Mutating a nanobody against an archaeal TfoX N-terminal domain protein

The target is a TfoX N-terminal domain-containing protein from Archaea, and the sequence may represent one domain of it.

Target sequence: MEWKKALAELVELLAQRMKKVDCQFREMFGYPAYFINGNMFTGVHAEDIFLRLSTSDIQKIMKTHSQVTPFEPMPGRAMSGYVVIPKTVHMNDKAFAEWLGRSIEYVSSLPPKQKKR

Starting nanobody: QVQLQESGGGLVQAGGSLRLSCAASGRTPGIRSTGWFRKAPGKEREFVAAIFLPYGFIYYADSVKGRFAFSRDNAKNTVYLQMNSLKPEDTAVYYCVAEVSDGNRRRYRDSRKYWGQGTQVTVSS

Backbone model:
Amino acid sequence: MEWKKALAELVELLAQRMKKVDCQFREMFGYPAYFINGNMFTGVHAEDIFLRLSTSDIQKIMKTHSQVTPFEPMPGRAMSGYVVIPKTVHMNDKAFAEWLGRSIEYVSSLPPKQKKR
Amino acid sequence: QVQLQESGGGLVQAGGSLRLSCAASGRTPGIRSTGWFRKAPGKEREFVAAIFLPYGFIYYADSVKGRFAFSRDNAKNTVYLQMNSLKPEDTAVYYCVAEVSDGNRRRYRDSRKYWGQGTQVTVSS
Repeated sequence: MEWKKALAELVELLAQRMKKVDCQFREMFGYPAYFINGNMFTGVHAEDIFLRLSTSDIQKIMKTHSQVTPFEPMPGRAMSGYVVIPKTVHMNDKAFAEWLGRSIEYVSSLPPKQKKR
Repeated sequence: QVQLQESGGGLVQAGGSLRLSCAASGRTPGIRSTGWFRKAPGKEREFVAAIFLPYGFIYYADSVKGRFAFSRDNAKNTVYLQMNSLKPEDTAVYYCVAEVSDGNRRRYRDSRKYWGQGTQVTVSS
């Protein structure tokens, strides 16, 4: 798949929102990813912010925000449990904070994973 | 500490092939991404290919997609770059790079990059 440099404005936008969140940060050649107990839940992939949600919250966010799409870092292969957060959501501080909070709650409920991949 | 040792560079005619290797040693379980960058004279260092382990996918720069193949041997802690259909514009020093997380601390600087010494690839007309 084609690599693109992550959008600096999205990297900074997400980093600002993550300042008060107790989580682990990893960077993969400019692609930030955030983890709770070894479980990834948000980050920037090229020009997209992605978010991990429960199945029920995926259904809700897709009904509430029509521009939300499955996260497919490899075309045709969606990552289960992940969606792309569109500009209409991540530029709305209240909306994004709400969905981010649901993601954090969901991922915090998952069994811990090892830090390695 | 992660140490990276590259091999396989050299001089080759346009249209030819080379295979680069990069062996990692030291604290390798902390590696989150491994890849290749290249530096040509007068140009900035550019991304070539990498694997992002949390995603599990291999990424290529558009300029090498379809000609270069990245692979990994986990048992040997080694990554490879098979370079086919080489062009004069592929002439560069190729660097192996690993990004390593430093534990559970959340910081912008938690990831550390370790670079190999570089291996010269020269593609003649």

The site lies mostly on strands and loops, taking in the target's Arg26 to Tyr31, its N-terminus, and residues around Met40, His45 and Pro73. Numbering is sequential along each chain and follows no antibody scheme. All structures and effects here are computed predictions, which real binding may not follow. Each mutant is built on the current lead, initially the starting nanobody, and compared with it.

1. Glu99Tyr + Ser111Arg changes CDR3. Glu99 hydrogen-bonds to the target backbone at Met28 and Phe29, close to the like-charged Glu27, while Ser111 bonds to that glutamate's backbone. The pair is predicted to be damaging. No reliable binding pose emerges, perhaps because the larger side chains crowd this stretch.

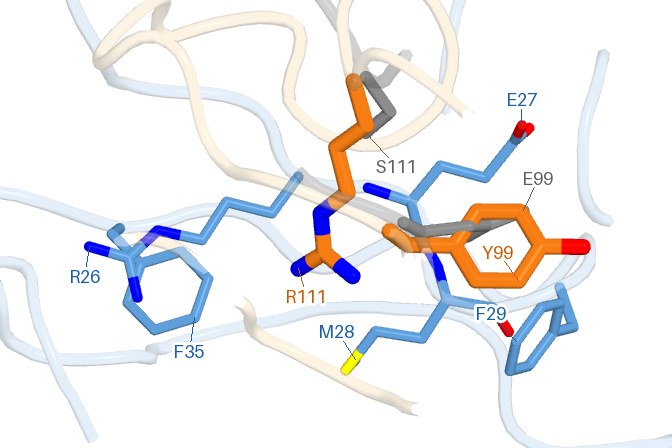
Glu99Tyr + Ser111Arg laid onto the earlier pose near target Glu27, Met28 and Phe29, with old side chains gray, new ones orange and target residues blue. These views use one predicted model apiece and draw its polar contacts as dashes; a bond that most other predictions lack is treated as absent in the text.

2. In Tyr55Ser + Gly56Ser + Arg105Lys, only Tyr55 has steady contacts to begin with, lying against target Met28, Met40, His45, Phe50 and Met79. The prediction is damaging, and the binder's placement becomes uncertain. Removing a ring from this largely hydrophobic pocket is the likeliest cause, though it is not tested alone.

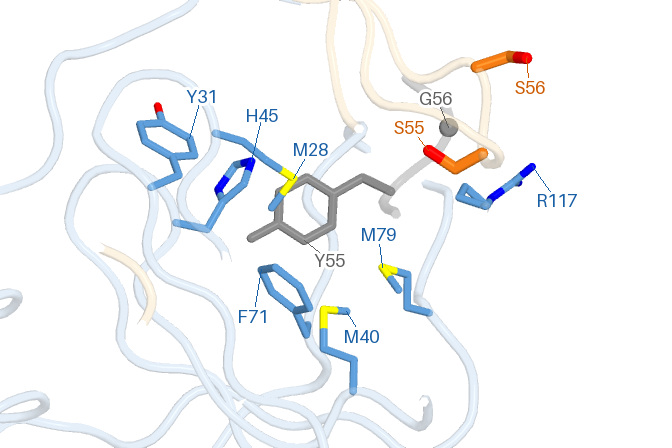
Tyr55Ser + Gly56Ser laid onto the earlier pose, with target Met28, Met40, His45 and Met79.

3. Gly56Val + Ile58Val + Ser111Thr alters a glycine with no steady partner, an isoleucine whose backbone pairs with target Met1, and the serine at target Glu27. It is predicted to be damaging. There is no dependable complex to inspect, but valine may resist a loop shape that glycine allows.

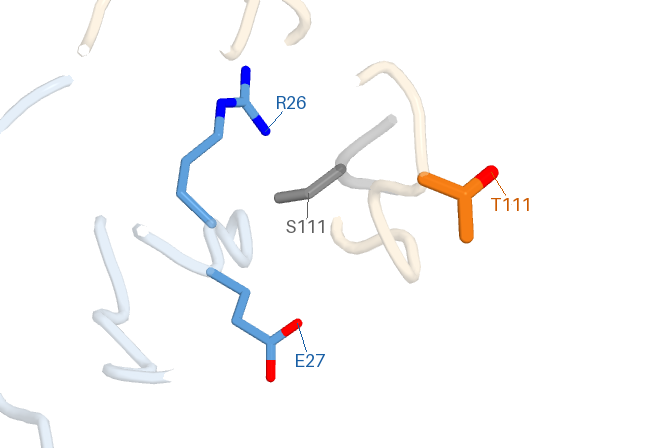
Ser111Thr beside target Arg26 and Glu27.

4. Ser33Trp + Leu53Val + Phe57Pro spans CDR1 and CDR2. Ser33 rests on target Met28 and Phe29, Leu53 has no lasting contact, and Phe57 covers target Met1, Pro73 and Met74. A damaging effect is expected, with no convincing pose. Tryptophan may not fit, and proline could both bend CDR2 and forfeit the ring's packing.

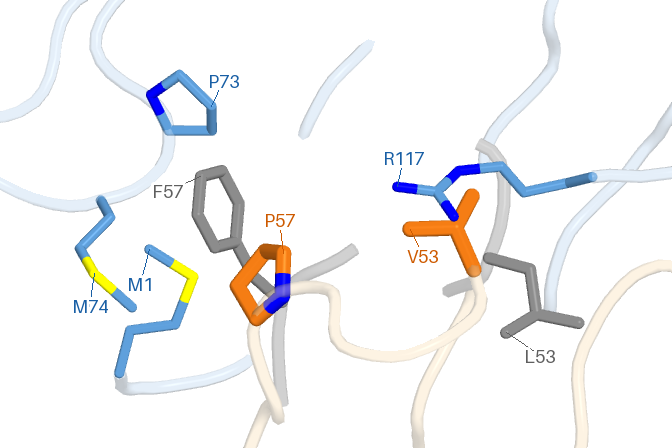
Leu53Val + Phe57Pro laid onto the earlier pose, near target Met1, Pro73 and Met74.

5. Ser101Gly removes a CDR3 side chain that only grazes target Arg26. It is predicted to be tolerated, without gain, and is not kept. Glycine grazes the same residue, suggesting that the serine contributes little in this design.

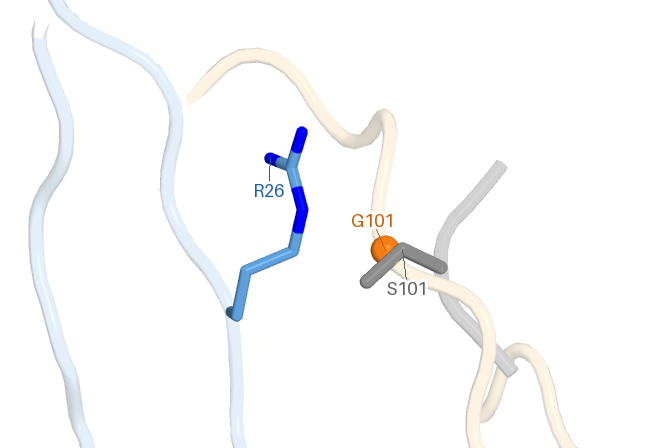
Ser101Gly next to target Arg26.

6. Thr34Ser + Gly35Tyr replaces CDR1 residues that just brush target Phe29. The mutant is predicted to be damaging. Its pose is unresolved, possibly because tyrosine fills space that the target's ring needs.

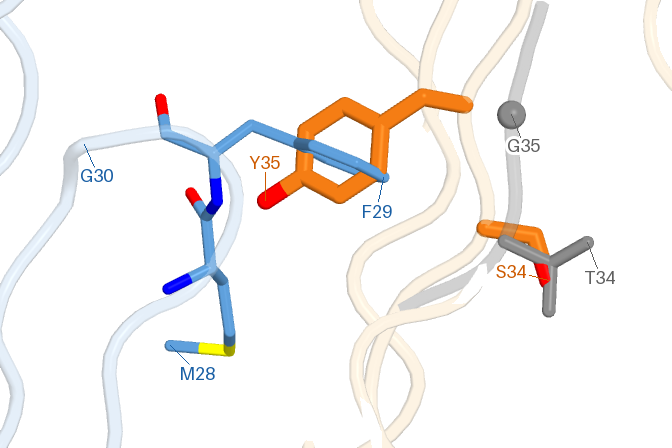
Thr34Ser + Gly35Tyr laid onto the earlier pose, by target Met28, Phe29 and Gly30.

7. Arg32Asn replaces a CDR1 arginine that sits near another positive charge, target Arg26. This is predicted to be strongly advantageous, and the mutant becomes the current lead. Asn32 settles against target Arg26, Glu27 and Met28 and hydrogen-bonds to the Glu27 backbone, while binder Lys113 reaches target Phe29. A short, neutral amide probably relieves repulsion and lets the loop approach the strand.

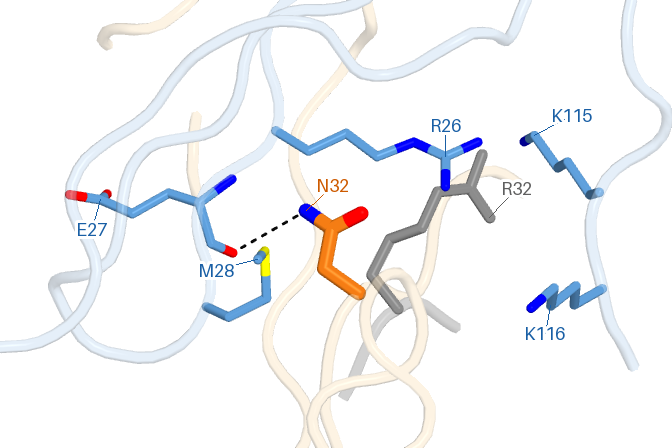
Arg32Asn with target Arg26, Glu27 and Met28.

8. Asn32Leu + Tyr59Phe + Tyr108Asp changes that asparagine, a tyrosine that lies on target Met1 and Trp3 and bonds to His45, and another that skims target Phe25. The predicted effect is severely damaging, leaving no trustworthy pose. Neither Leu32 nor Phe59 has a side chain able to hydrogen-bond, which may matter, but the effects cannot be separated.

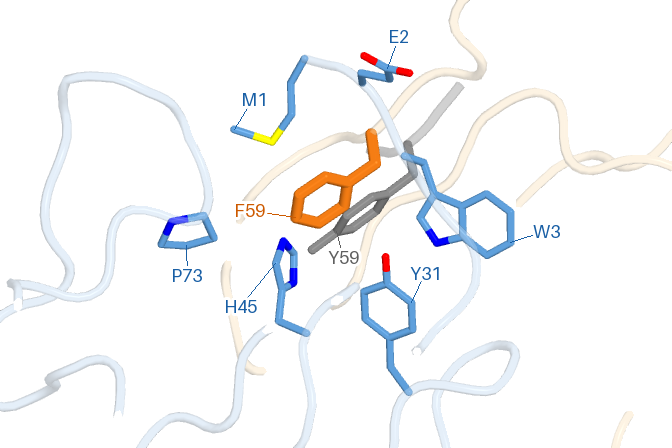
Tyr59Phe among target Met1, Trp3 and His45.

9. Pro54Ile + Arg105Thr + Arg106Asn involves CDR2 and CDR3. Pro54 lies on target Met28 and Phe35, Arg105 lightly meets target Ala15, Phe25 and Tyr34, and Arg106 has no steady partner. The combination is predicted to be advantageous and takes over as the current lead. Ile54 adds contact with target Arg26, Thr105 remains peripheral, and Asn106 bonds to the target backbone at Met18, Lys19, Val21 and Cys23. Binder Asn104 and Arg109 gain bonds to target Phe25 and Tyr34 respectively, though Asn32 leaves target Met28. Fuller packing and a better-seated CDR3 may both contribute.

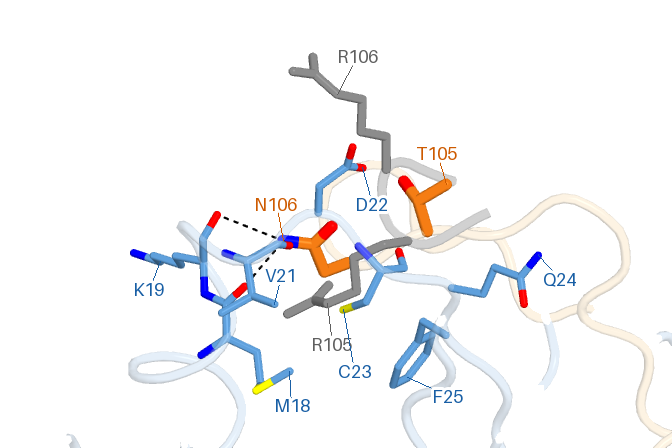
Arg105Thr + Arg106Asn, with the old binder laid onto the new pose, near target Met18, Lys19, Val21 and Cys23.

10. Pro29Phe + Glu99Asn pairs a CDR1 position lacking steady contact with the glutamate that bonds to the target's Phe29 backbone near Glu27. The outcome is predicted to be advantageous, and both mutations enter the current lead. Asn99 keeps the bond without the negative charge, a plausible source of the gain, although the binder's new Phe29 could act indirectly despite having no steady contact. Binder Asn32 regains target Met28 and Tyr55 reaches target Phe71, while Asn104 lets go of target Phe25.

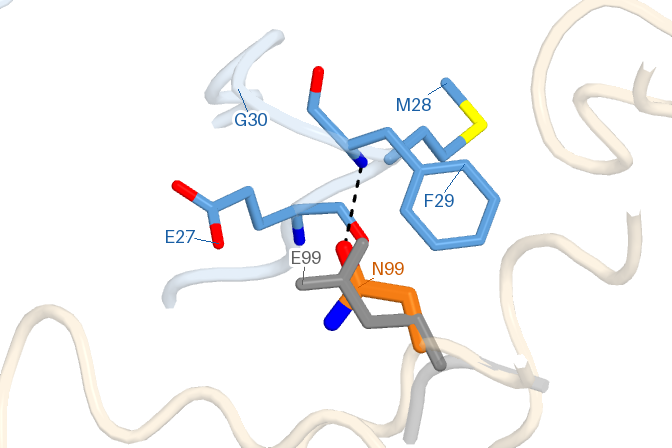
Glu99Asn beside target Glu27, Met28 and Phe29.

11. Ser101Tyr enlarges a serine that by now rests on target Arg26 and bonds to the Glu27 backbone. It is predicted to be damaging. The ring lies against target Phe25 and Arg26, but the bond disappears and binder Lys113 loses target Phe29. The added surface apparently fails to replace a close polar fit.

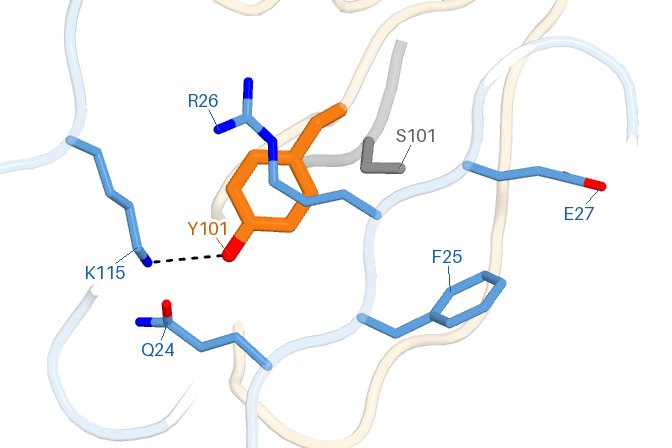
Ser101Tyr with target Phe25, Arg26 and Glu27.

12. Asn32Arg + Ile58Trp changes the asparagine, now bonded to both target Arg26 and the Glu27 backbone, and the isoleucine paired with target Met1. A heavily damaging effect is predicted, with no credible pose. Restored repulsion from target Arg26 would fit mutant 7, and tryptophan may add a cost of its own.

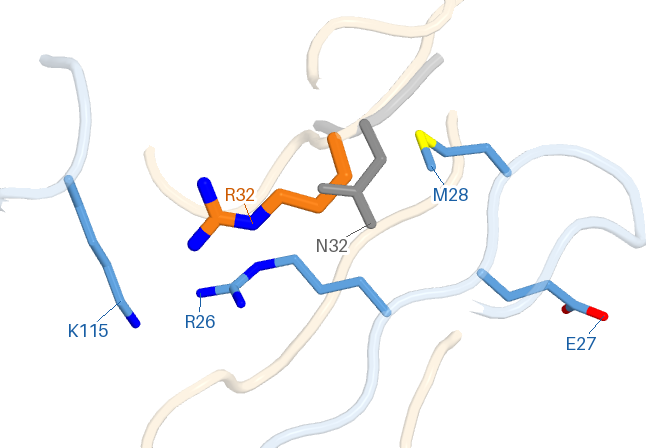
Asn32Arg facing target Arg26, Glu27 and Met28.

13. Tyr108Gly removes a CDR3 ring that has no persistent target contact. The change is predicted to be tolerated, and the current lead stays as it is. Glycine brushes target Phe25 and binder Arg109 slips off target Ala15, so both the ring and that contact seem dispensable.

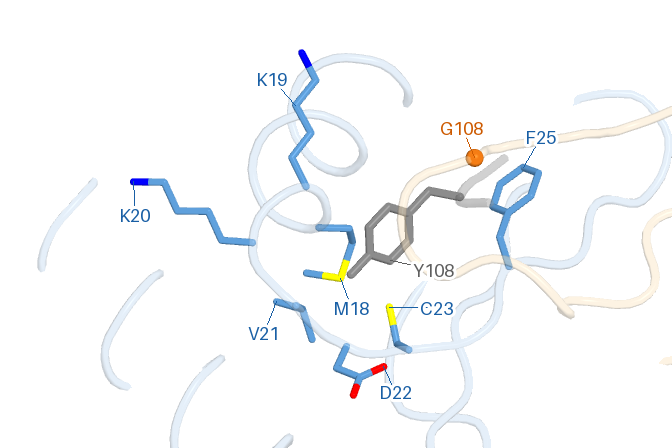
Tyr108Gly near target Met18, Cys23 and Phe25.

14. Asn32Tyr + Leu53Ile + Tyr59His alters the partner of target Arg26 and Glu27, a leucine grazing target Met28, and the tyrosine at target Met1, Trp3 and His45. This is predicted to be very damaging. Tyr32 keeps the Glu27 backbone bond but loses the one to Arg26, Ile53 has no steady contact, and His59 still bonds to target His45 but no longer packs against it. Binder Asn99 and Ser101 also lose their bonds to the target backbone, suggesting a looser fit along the strand.

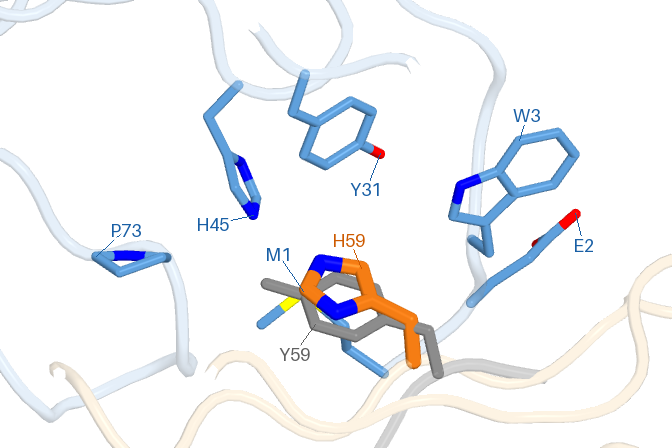
Tyr59His among target Met1, Trp3 and His45.

15. Phe57Ser + Ala98Tyr + Ser101His replaces the ring over target Met1, Pro73 and Met74, an alanine at the edge of target Phe29, and the serine bonded to target Glu27. The prediction is sharply damaging. Ser57 trades its packing for a bond to the Pro73 backbone, Tyr98 finds no steady partner, and His101 rests on target Arg26 without the Glu27 bond. Binder Asn32 and Asn99 lose hydrogen bonds too, so the cost is probably shared.

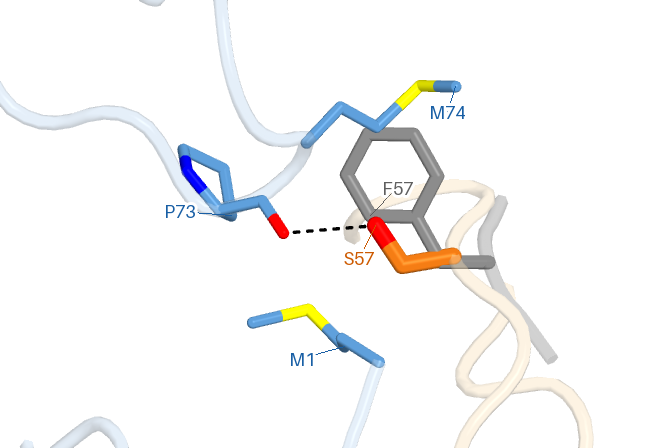
Phe57Ser by target Met1, Pro73 and Met74.

16. Tyr55Glu + Tyr108Trp changes the ring nestled among target Met28, Met40, His45, Phe50 and Phe71, along with the uninvolved Tyr108. It is predicted to be severely damaging. Glu55 merely grazes target His45, Trp108 stays clear, and new backbone bonds elsewhere do not compensate. Since position 108 tolerates glycine, the likelier cause is that a charged side chain leaves the hydrophobic pocket unfilled.

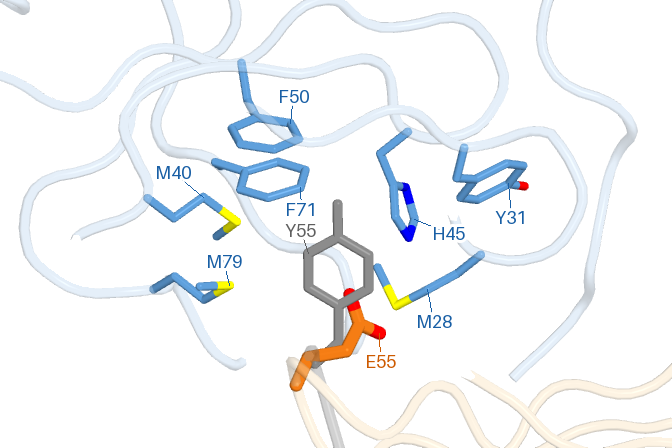
Tyr55Glu with target Met28, Met40, His45, Phe50 and Phe71.

17. Ile54Ser shrinks a residue that now spans target Arg26, Met28, Phe35 and Met40. On its own, this is predicted to be highly damaging. Serine retains only Met28, and binder Asn32 loses its bonds to target Arg26 and Glu27. Nonpolar bulk here seems both to cover the patch and to support the neighboring polar contacts.

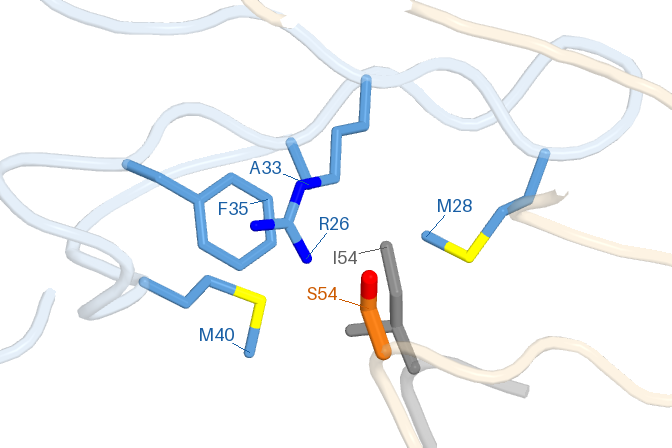
Ile54Ser with target Arg26, Met28, Phe35 and Met40.

18. Phe52Ser + Phe57Val + Arg109Pro removes side chains from several patches. Phe52 meets target Trp3, Met28, Phe29 and Tyr31, Phe57 covers target Met1, Pro73 and Met74, and Arg109 lies on target Ala15 and Phe25. A strongly damaging result is predicted. The binder shifts, with Ser52 hardly reaching Met28, Val57 losing Met1 and Pro109 making no steady contact. Binder Ile54 also leaves target Phe35 and Met40, plausibly because the surrounding aromatic support is gone.

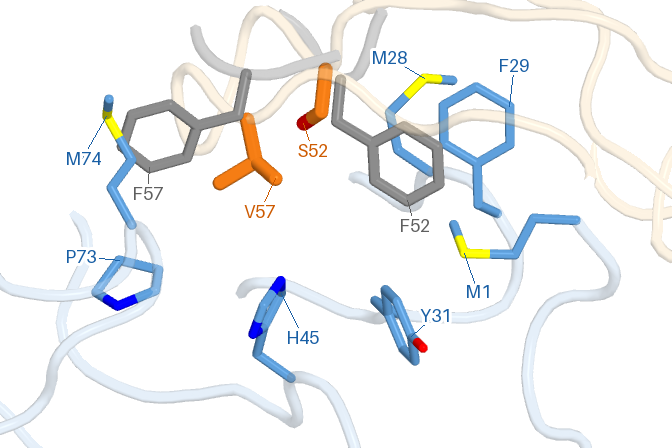
Phe52Ser + Phe57Val near target Met1, Met28, Phe29, Tyr31, Pro73 and Met74.

The best design is mutant 10, which carries Pro29Phe + Arg32Asn + Pro54Ile + Glu99Asn + Arg105Thr + Arg106Asn. It is predicted to be far better than the start, with a confidently modelled interface.

Final nanobody: QVQLQESGGGLVQAGGSLRLSCAASGRTFGINSTGWFRKAPGKEREFVAAIFLIYGFIYYADSVKGRFAFSRDNAKNTVYLQMNSLKPEDTAVYYCVANVSDGNTNRYRDSRKYWGQGTQVTVSS

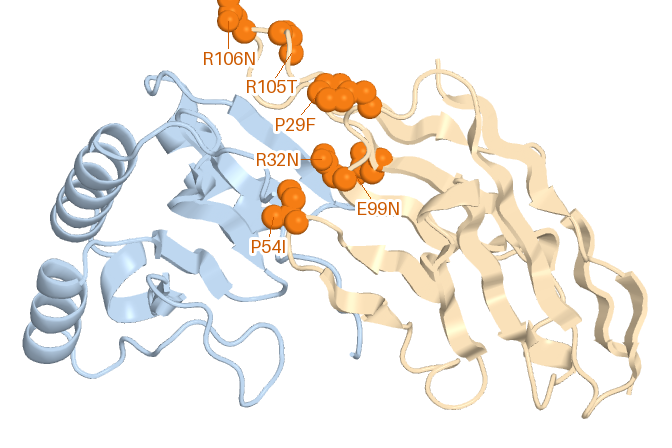
The whole final complex, with the target pale blue, the binder pale orange and side chains that differ from the start as orange spheres.

For this target, the predictions favor a hydrophobic, largely aromatic CDR2. Binder Phe52 sits by target Trp3, Met28 and Phe29, Ile54 covers Phe35 and Met40, Tyr55 fills the pocket by Phe50, and Phe57 lies on Pro73 and Met74. Binder Tyr59 bonds to target His45, while the backbone at 58 and 60 pairs with the target's N-terminus. Along target Arg26 to Phe29, the predictions favor small, neutral hydrogen-bonding residues: asparagine at binder positions 32 and 99, and serine at 101 and 111. The evidence is clearest at 32, 54 and 101, each changed alone, while position 108 can do without its ring. The changes to avoid are a positive charge facing target Arg26, probably a negative one beside Glu27, added bulk against that strand, and small polar or charged replacements for the hydrophobic side chains of CDR2.